# Minibinder variants against polyketide cyclase/dehydrase

Target, polyketide cyclase/dehydrase: MTIPRSRHLSVVIAASPDAVYRFAADPDNLPRWATGLAAGIRRRGDLIIADSPMGEVTVLFAPRNAFGILDHDVTLPDGTVVGNPLRVIAHPDGAEVVFTVRQRDLTDSQFDADCAAVQRDLESLRDAVTGAS

Starting binder: DEALEAALESVKEAREYLDRYEKENKDASKKNKDRVKRGRKILDRFEEKLEAAGDFFFVLARLLFRFIPSMKRALSQ

Here is the predicted structure of the unmutated complex.
Amino acid sequence: MTIPRSRHLSVVIAASPDAVYRFAADPDNLPRWATGLAAGIRRRGDLIIADSPMGEVTVLFAPRNAFGILDHDVTLPDGTVVGNPLRVIAHPDGAEVVFTVRQRDLTDSQFDADCAAVQRDLESLRDAVTGAS
Amino acid sequence: DEALEAALESVKEAREYLDRYEKENKDASKKNKDRVKRGRKILDRFEEKLEAAGDFFFVLARLLFRFIPSMKRALSQ
């Protein structure tokens, strides 16, 4: 039995939790921090569709809510679903965004690189929300 | 950028895996030979987009890191 590892990555953003949630949940903002594949994005109802080097990828977010939940499933062309827990919570200095990365089949080196990539995207989200450059 | 370098290194290592697979499995099925060919095309597309952007994108790198193990599993069957 193998117990998969998880890592919870976070960033504190000097903006209200509601402002951060609205920014991150808006599909028009996603290319700025989360789903910025070079091919751009399209919508089909609630489904976000992006072209990727491996084919068409879809993203489905949890329904809009008042609890800061931005969990989303990424479905790959082979049918694999990658769950991405993402939460916006209150922080004394504004908001805190928490993203959970699961190792699953990744090597330790790939897992570390995946976590580093997520941390950079969280920092991009902070910079985009606050206008820092 | 360290994250971009890690992603590009993962592409390189995945190509080496495919090269070794071909050398060690010259009698592979047509299905697996096609998987190798498609895997190379996908890796080339990942590299092109990673280099063209110049920046590391969250979804692109994460997709690459998920694609590589899936590719290896398919060839192991």

Every structure and binding outcome described here is a computational prediction, not a measurement.

## Helix 1 and the loop before helix 3

With A6→V, the binder is predicted to grip the target better. The starting design has no reliable placement, whereas this variant settles with V6, in helix 1, against target S109, Q110 and A113. The larger nonpolar side chain probably reaches this target helix more fully than alanine can. The variant becomes the baseline.

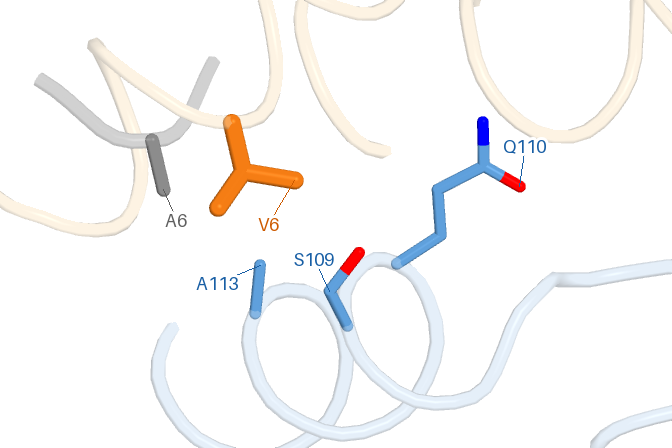
A6→V beside target S109, Q110 and A113, with the old side chain gray, the new one orange and target residues blue. Each close-up shows one of several predicted models, with close polar atoms joined by dashes; the discussion ignores those that don't recur across predictions.

Note on D55→S: predicted binding goes down. Neither residue at this loop position keeps a consistent contact with the target, so the contacts do not explain the loss. The baseline keeps D55.

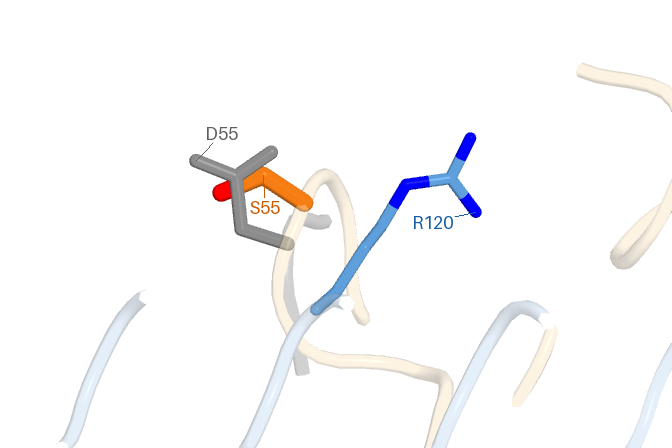
D55→S, shown with target R120.

## Aromatic positions on helix 3

In our computational screen, F65→S is predicted to weaken binding sharply. Binder F65 lies against target L106, Q110 and A113, and with serine the complex is no longer modelled reliably. A small polar group presumably cannot replace the ring's broad nonpolar surface. F65 stays.

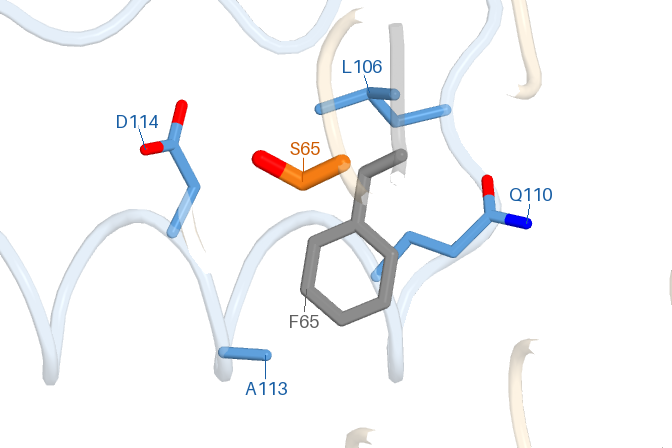
F65→S, shown with target L106, Q110, A113 and D114.

The next trial evaluates F67→Y, which is predicted to bind about as strongly as the baseline. Both rings rest on target M54, suggesting that the added hydroxyl is tolerated but contributes little. The substitution is not carried forward.

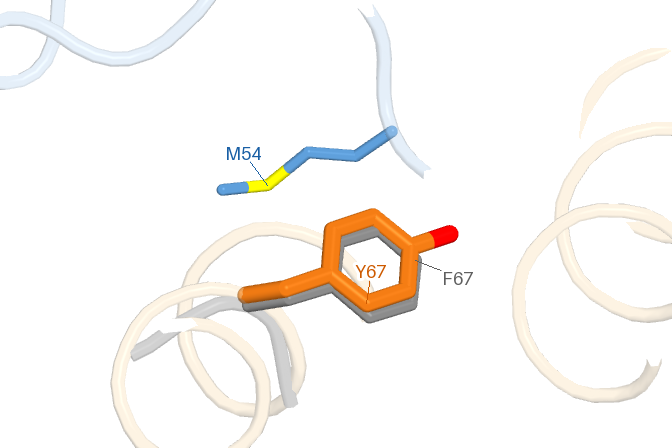
F67→Y beside target M54.

## Helix 2 and the target loop at P53 and M54

Under I42→M, predicted affinity for the target goes down. Binder I42 sits against target M54, which the methionine only grazes, and the binder shifts. Its R45 gives up packing and a backbone hydrogen bond at target P53 for a contact with target M54, and its A3 leaves target A113. New contacts from binder K49 to target P53 and binder F56 to target A39 apparently do not compensate. I42 stays.

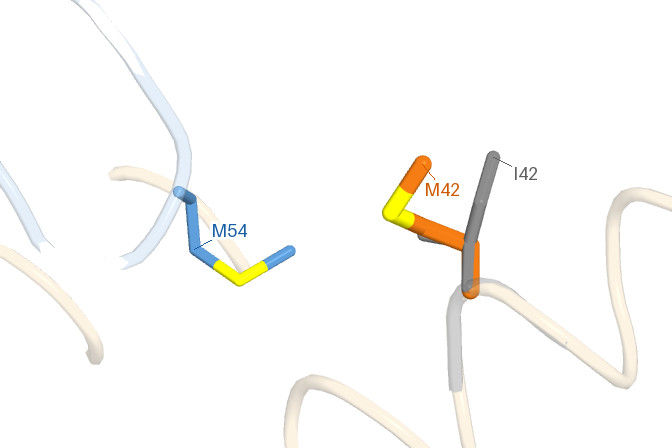
I42→M near target M54, with the old binder superimposed on the new pose.

With I42→L, the modelled grip on the target is worse. Leucine still meets target M54, but binder A3 and V6 lose target A113. Binder R45 moves its packing from target P53 to M54, and binder F56 gains target A39 and P53. Since both replacements are hydrophobic, isoleucine's particular shape may be what seats the binder well. The baseline is unchanged.

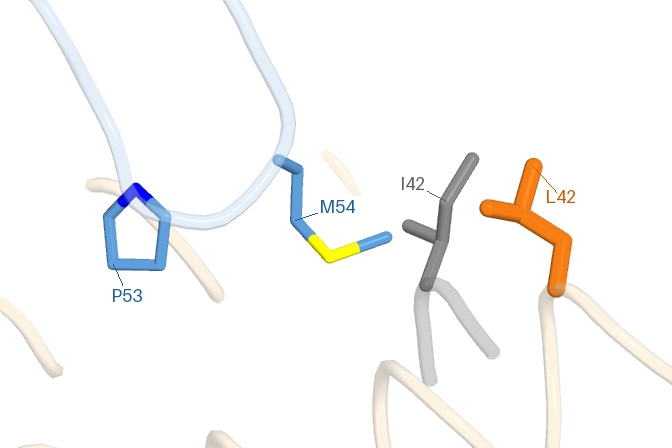
I42→L, shown with target P53 and M54.

Note on R45→V: predicted binding stays roughly put. Valine keeps the packing against target P53 but cannot make arginine's hydrogen bond to that residue's backbone, and binder F46 loses target M54. The hydrogen bond therefore seems dispensable. The baseline retains R45.

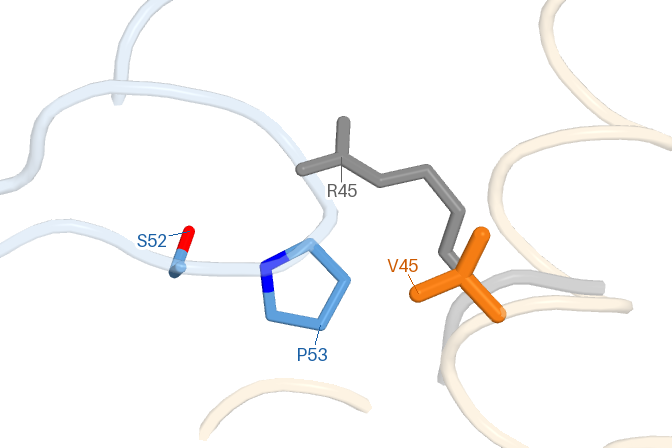
R45→V, shown with target S52 and P53.

## Helix 3 and its preceding loop

In our computational screen, R62→I is predicted to weaken binding. Binder R62 forms a salt bridge with target D114 and also lies along target A117 and V118. With isoleucine, no dependable placement emerges. Arginine probably suits this site because it combines a long aliphatic stem with a positive tip. R62 stays.

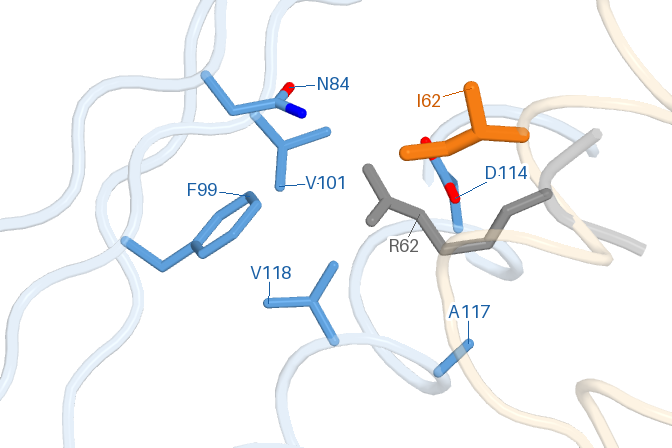
R62→I among target residues including D114, A117 and V118.

The next trial evaluates F56→K, which is predicted to bind more strongly than the baseline. In the binder's loop, phenylalanine touches target T35 and G36, while lysine touches only T35. The contacts alone do not explain the gain, though a flexible, charged side chain may suit a partly exposed loop better than a ring. K56 joins the baseline.

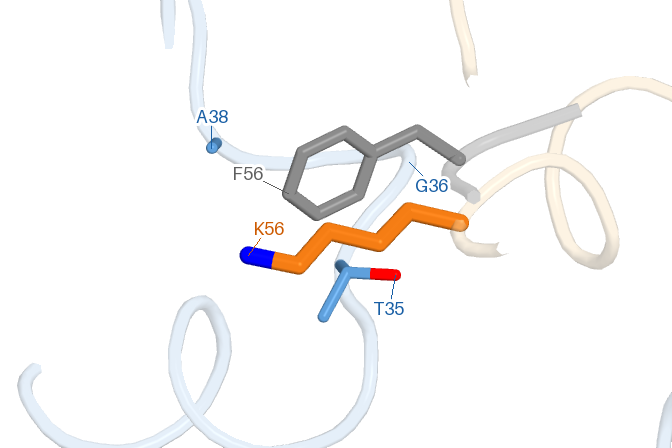
F56→K, shown with target T35, G36 and A38.

Under F67→N, computed affinity falls steeply. Binder F67 rests on target M54, and the asparagine variant cannot be placed with confidence. Given that tyrosine is tolerated, the methionine seems to need a large, mostly nonpolar partner here. F67 stays.

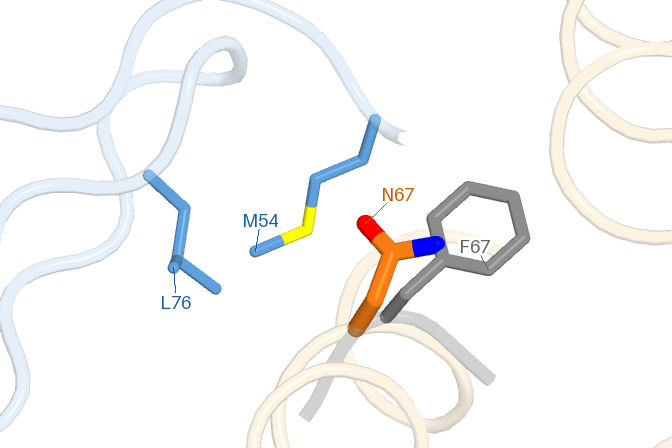
F67→N, shown with target M54 and L76.

With F58→L, the binder is expected to grip the target worse. Binder F58, early in helix 3, spans target A117, R120 and D121, while leucine reaches only A117. Leucine probably gives up packing without offering any interaction in return. The baseline is unchanged.

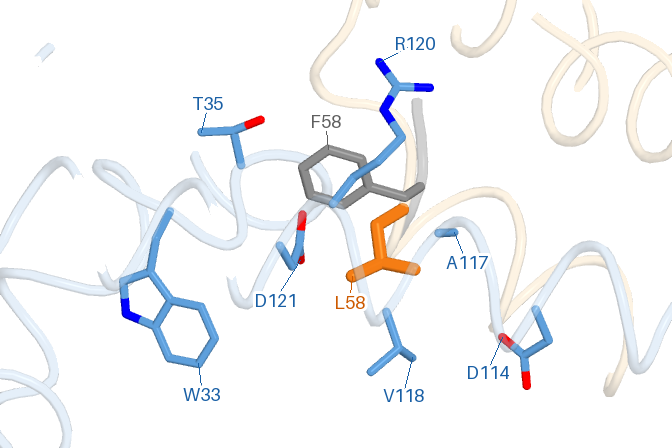
F58→L among target residues including T35, A117, R120 and D121.

## The binder's N-terminus

Note on D1→L: predicted binding goes far down. Binder D1 only brushes target R120, and leucine has no lasting contact. Elsewhere, binder A3 and V6 lose target A113, and target M54 exchanges binder I42 for binder R45, K49 and L60. So light a direct contact hardly explains so large a loss, but the negative charge may help orient helix 1 near the target arginine. D1 stays.

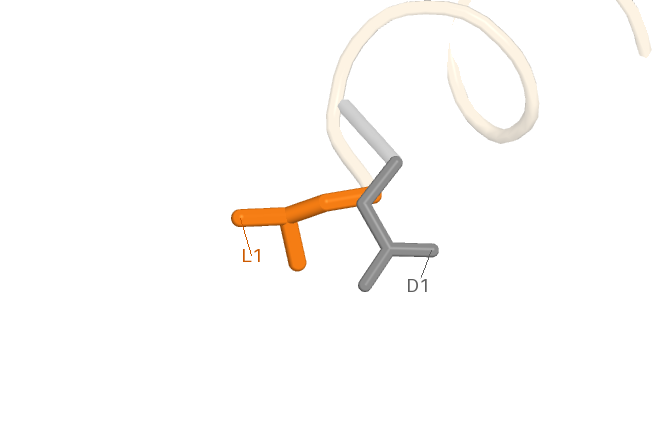
D1→L, with the old binder superimposed on the new pose and no target residue near enough to draw.

In our computational screen, A3→I is predicted to strengthen binding. Alanine at this helix 1 position touches target A113, whereas isoleucine lies across target A116 and A117. Binder V59 also gains target T35, and binder R66 gains target V82. The small target alanines plausibly leave room for a bulkier hydrophobic partner. I3 joins the baseline.

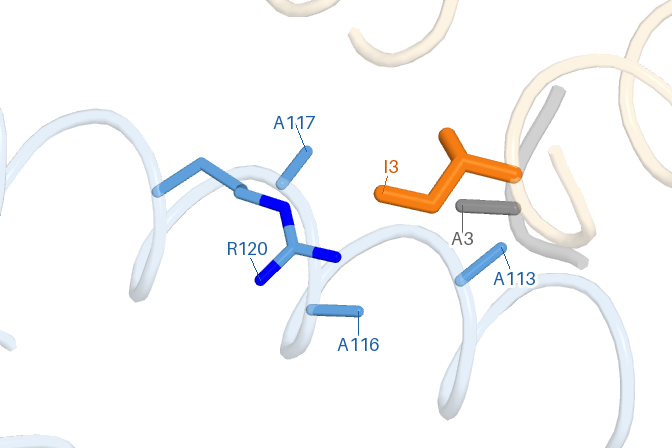
A3→I, shown with target A113, A116, A117 and R120.

## Side chains around target M54

The next trial evaluates L63→G, which is predicted to bind more weakly than the baseline. Binder L63, in helix 3, presses against target M54 and V57. Glycine scarcely reaches M54, and binder R66 loses target V82. Lost hydrophobic packing is a likely cause, and glycine may also loosen the helix. L63 stays.

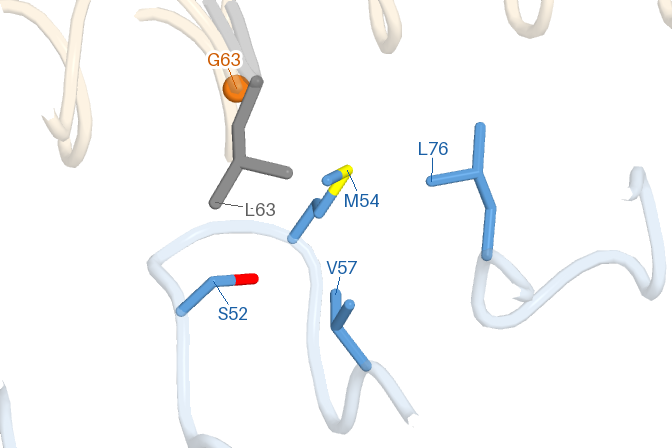
L63→G, shown with target S52, M54, V57 and L76.

Under F46→Y, modelled affinity goes down. Binder F46, in helix 2, covers target P53 and M54, but tyrosine keeps only P53, which binder I42 and K49 now touch as well. The hydroxyl may fit poorly here and draw the ring away from the methionine, unlike at binder position 67. F46 stays.

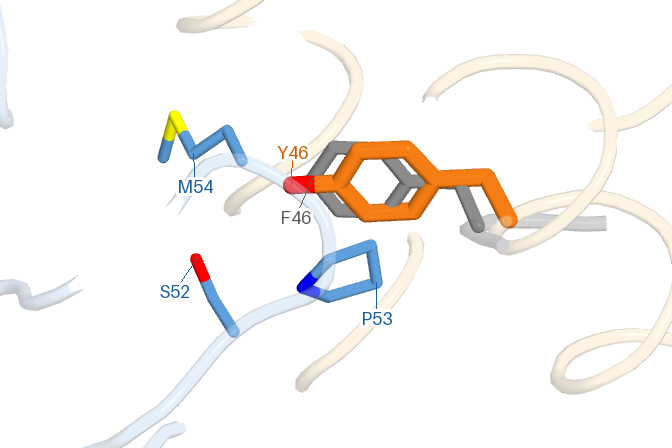
F46→Y, shown with target S52, P53 and M54.

## Helix 3 opposite target D114 and D121

With F58→S, the binder is predicted to grip the target better. In the current baseline, F58 lies against target A117 and R120. Serine keeps the A117 contact, hydrogen-bonds to target T35 and D121, and makes a backbone-to-backbone hydrogen bond with T35, although binder R66 loses target V82. Leucine also shrinks this side chain yet fares worse, so the benefit probably comes from the hydrogen bonds more than from removing the ring. S58 joins the baseline.

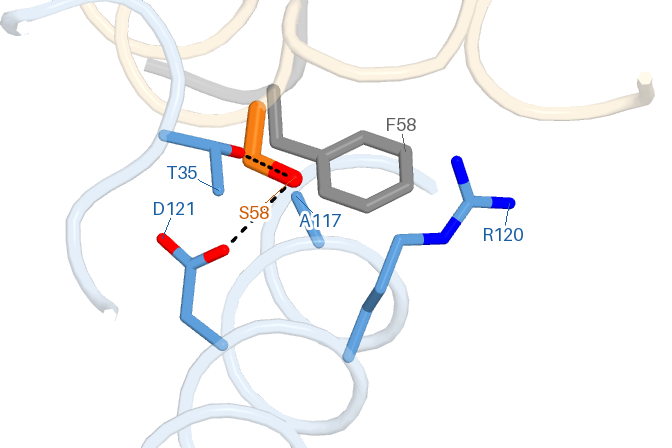
F58→S, shown with target T35, A117, R120 and D121.

Note on R62→D: predicted binding goes down. The salt bridge with target D114 gives way to two neighboring negative charges, and packing against target A117 and V118 disappears. Binder L63 gains target V57, while binder R66 gains target V82 but also approaches the like-charged target R104. Together with the isoleucine trial, this suggests that the position benefits from both length and positive charge. R62 stays.

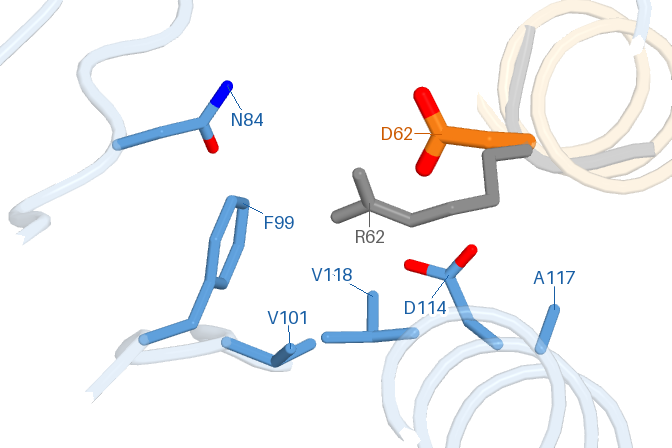
R62→D among target residues including D114, A117 and V118.

In our computational screen, R66→P is predicted to weaken binding. Binder R66 forms a salt bridge with target D114, which proline trades for packing against target L76 and V82. The lost charge pairing and proline's tendency to distort a helix may both contribute, and this trial cannot separate them. R66 stays.

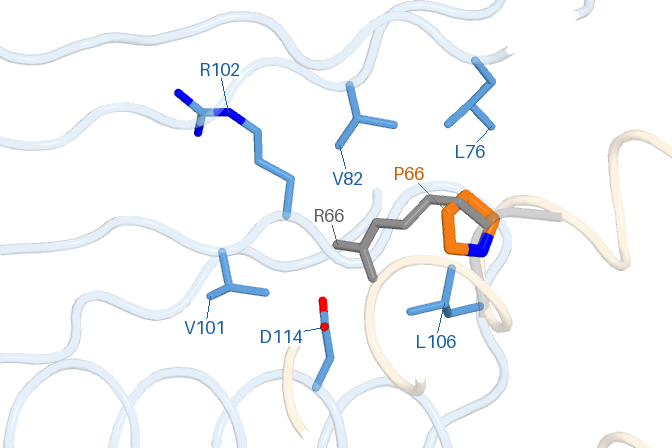
R66→P among target residues including L76, V82 and D114.

## The whole interface

The best design carries A3→I + A6→V + F56→K + F58→S. It is predicted to bind far better than the starting design, and its interface is modelled with confidence.

Final binder: DEILEVALESVKEAREYLDRYEKENKDASKKNKDRVKRGRKILDRFEEKLEAAGDKFSVLARLLFRFIPSMKRALSQ

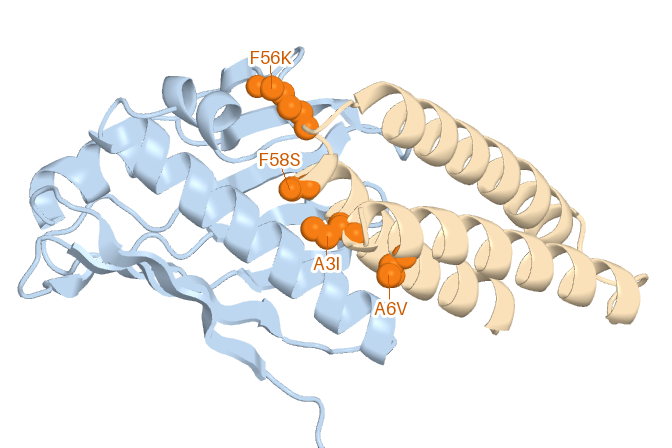
The final complex, with the target pale blue, the binder pale orange and side chains that differ from the start as orange spheres.

Along the target helix from S109 to D121, the predictions favor branched hydrophobic residues at binder positions 3 and 6, and phenylalanine at 65. They also favor complementary charges: in the final model, binder R62 and R66 pair with target D114, and binder D1 pairs with target R120. Binder position 58 does best with a small side chain that hydrogen-bonds to target T35 and D121. In the preceding binder loop, lysine is preferred at 56 and aspartate at 55, for reasons the contacts leave open.

Around target P53 and M54, the predictions favor a closely fitted nonpolar cluster of binder I42, F46, L63 and an aromatic ring at 67. Binder position 45 is more forgiving, accepting valine as well as arginine.

The largest predicted penalties come from small polar residues at binder positions 65 or 67 and from leucine in place of D1. The predictions also argue against removing the arginines that face target D114, placing glycine at binder position 63 or proline at 66, and assuming that a conservative hydrophobic substitution at 42, 46 or 58 is harmless.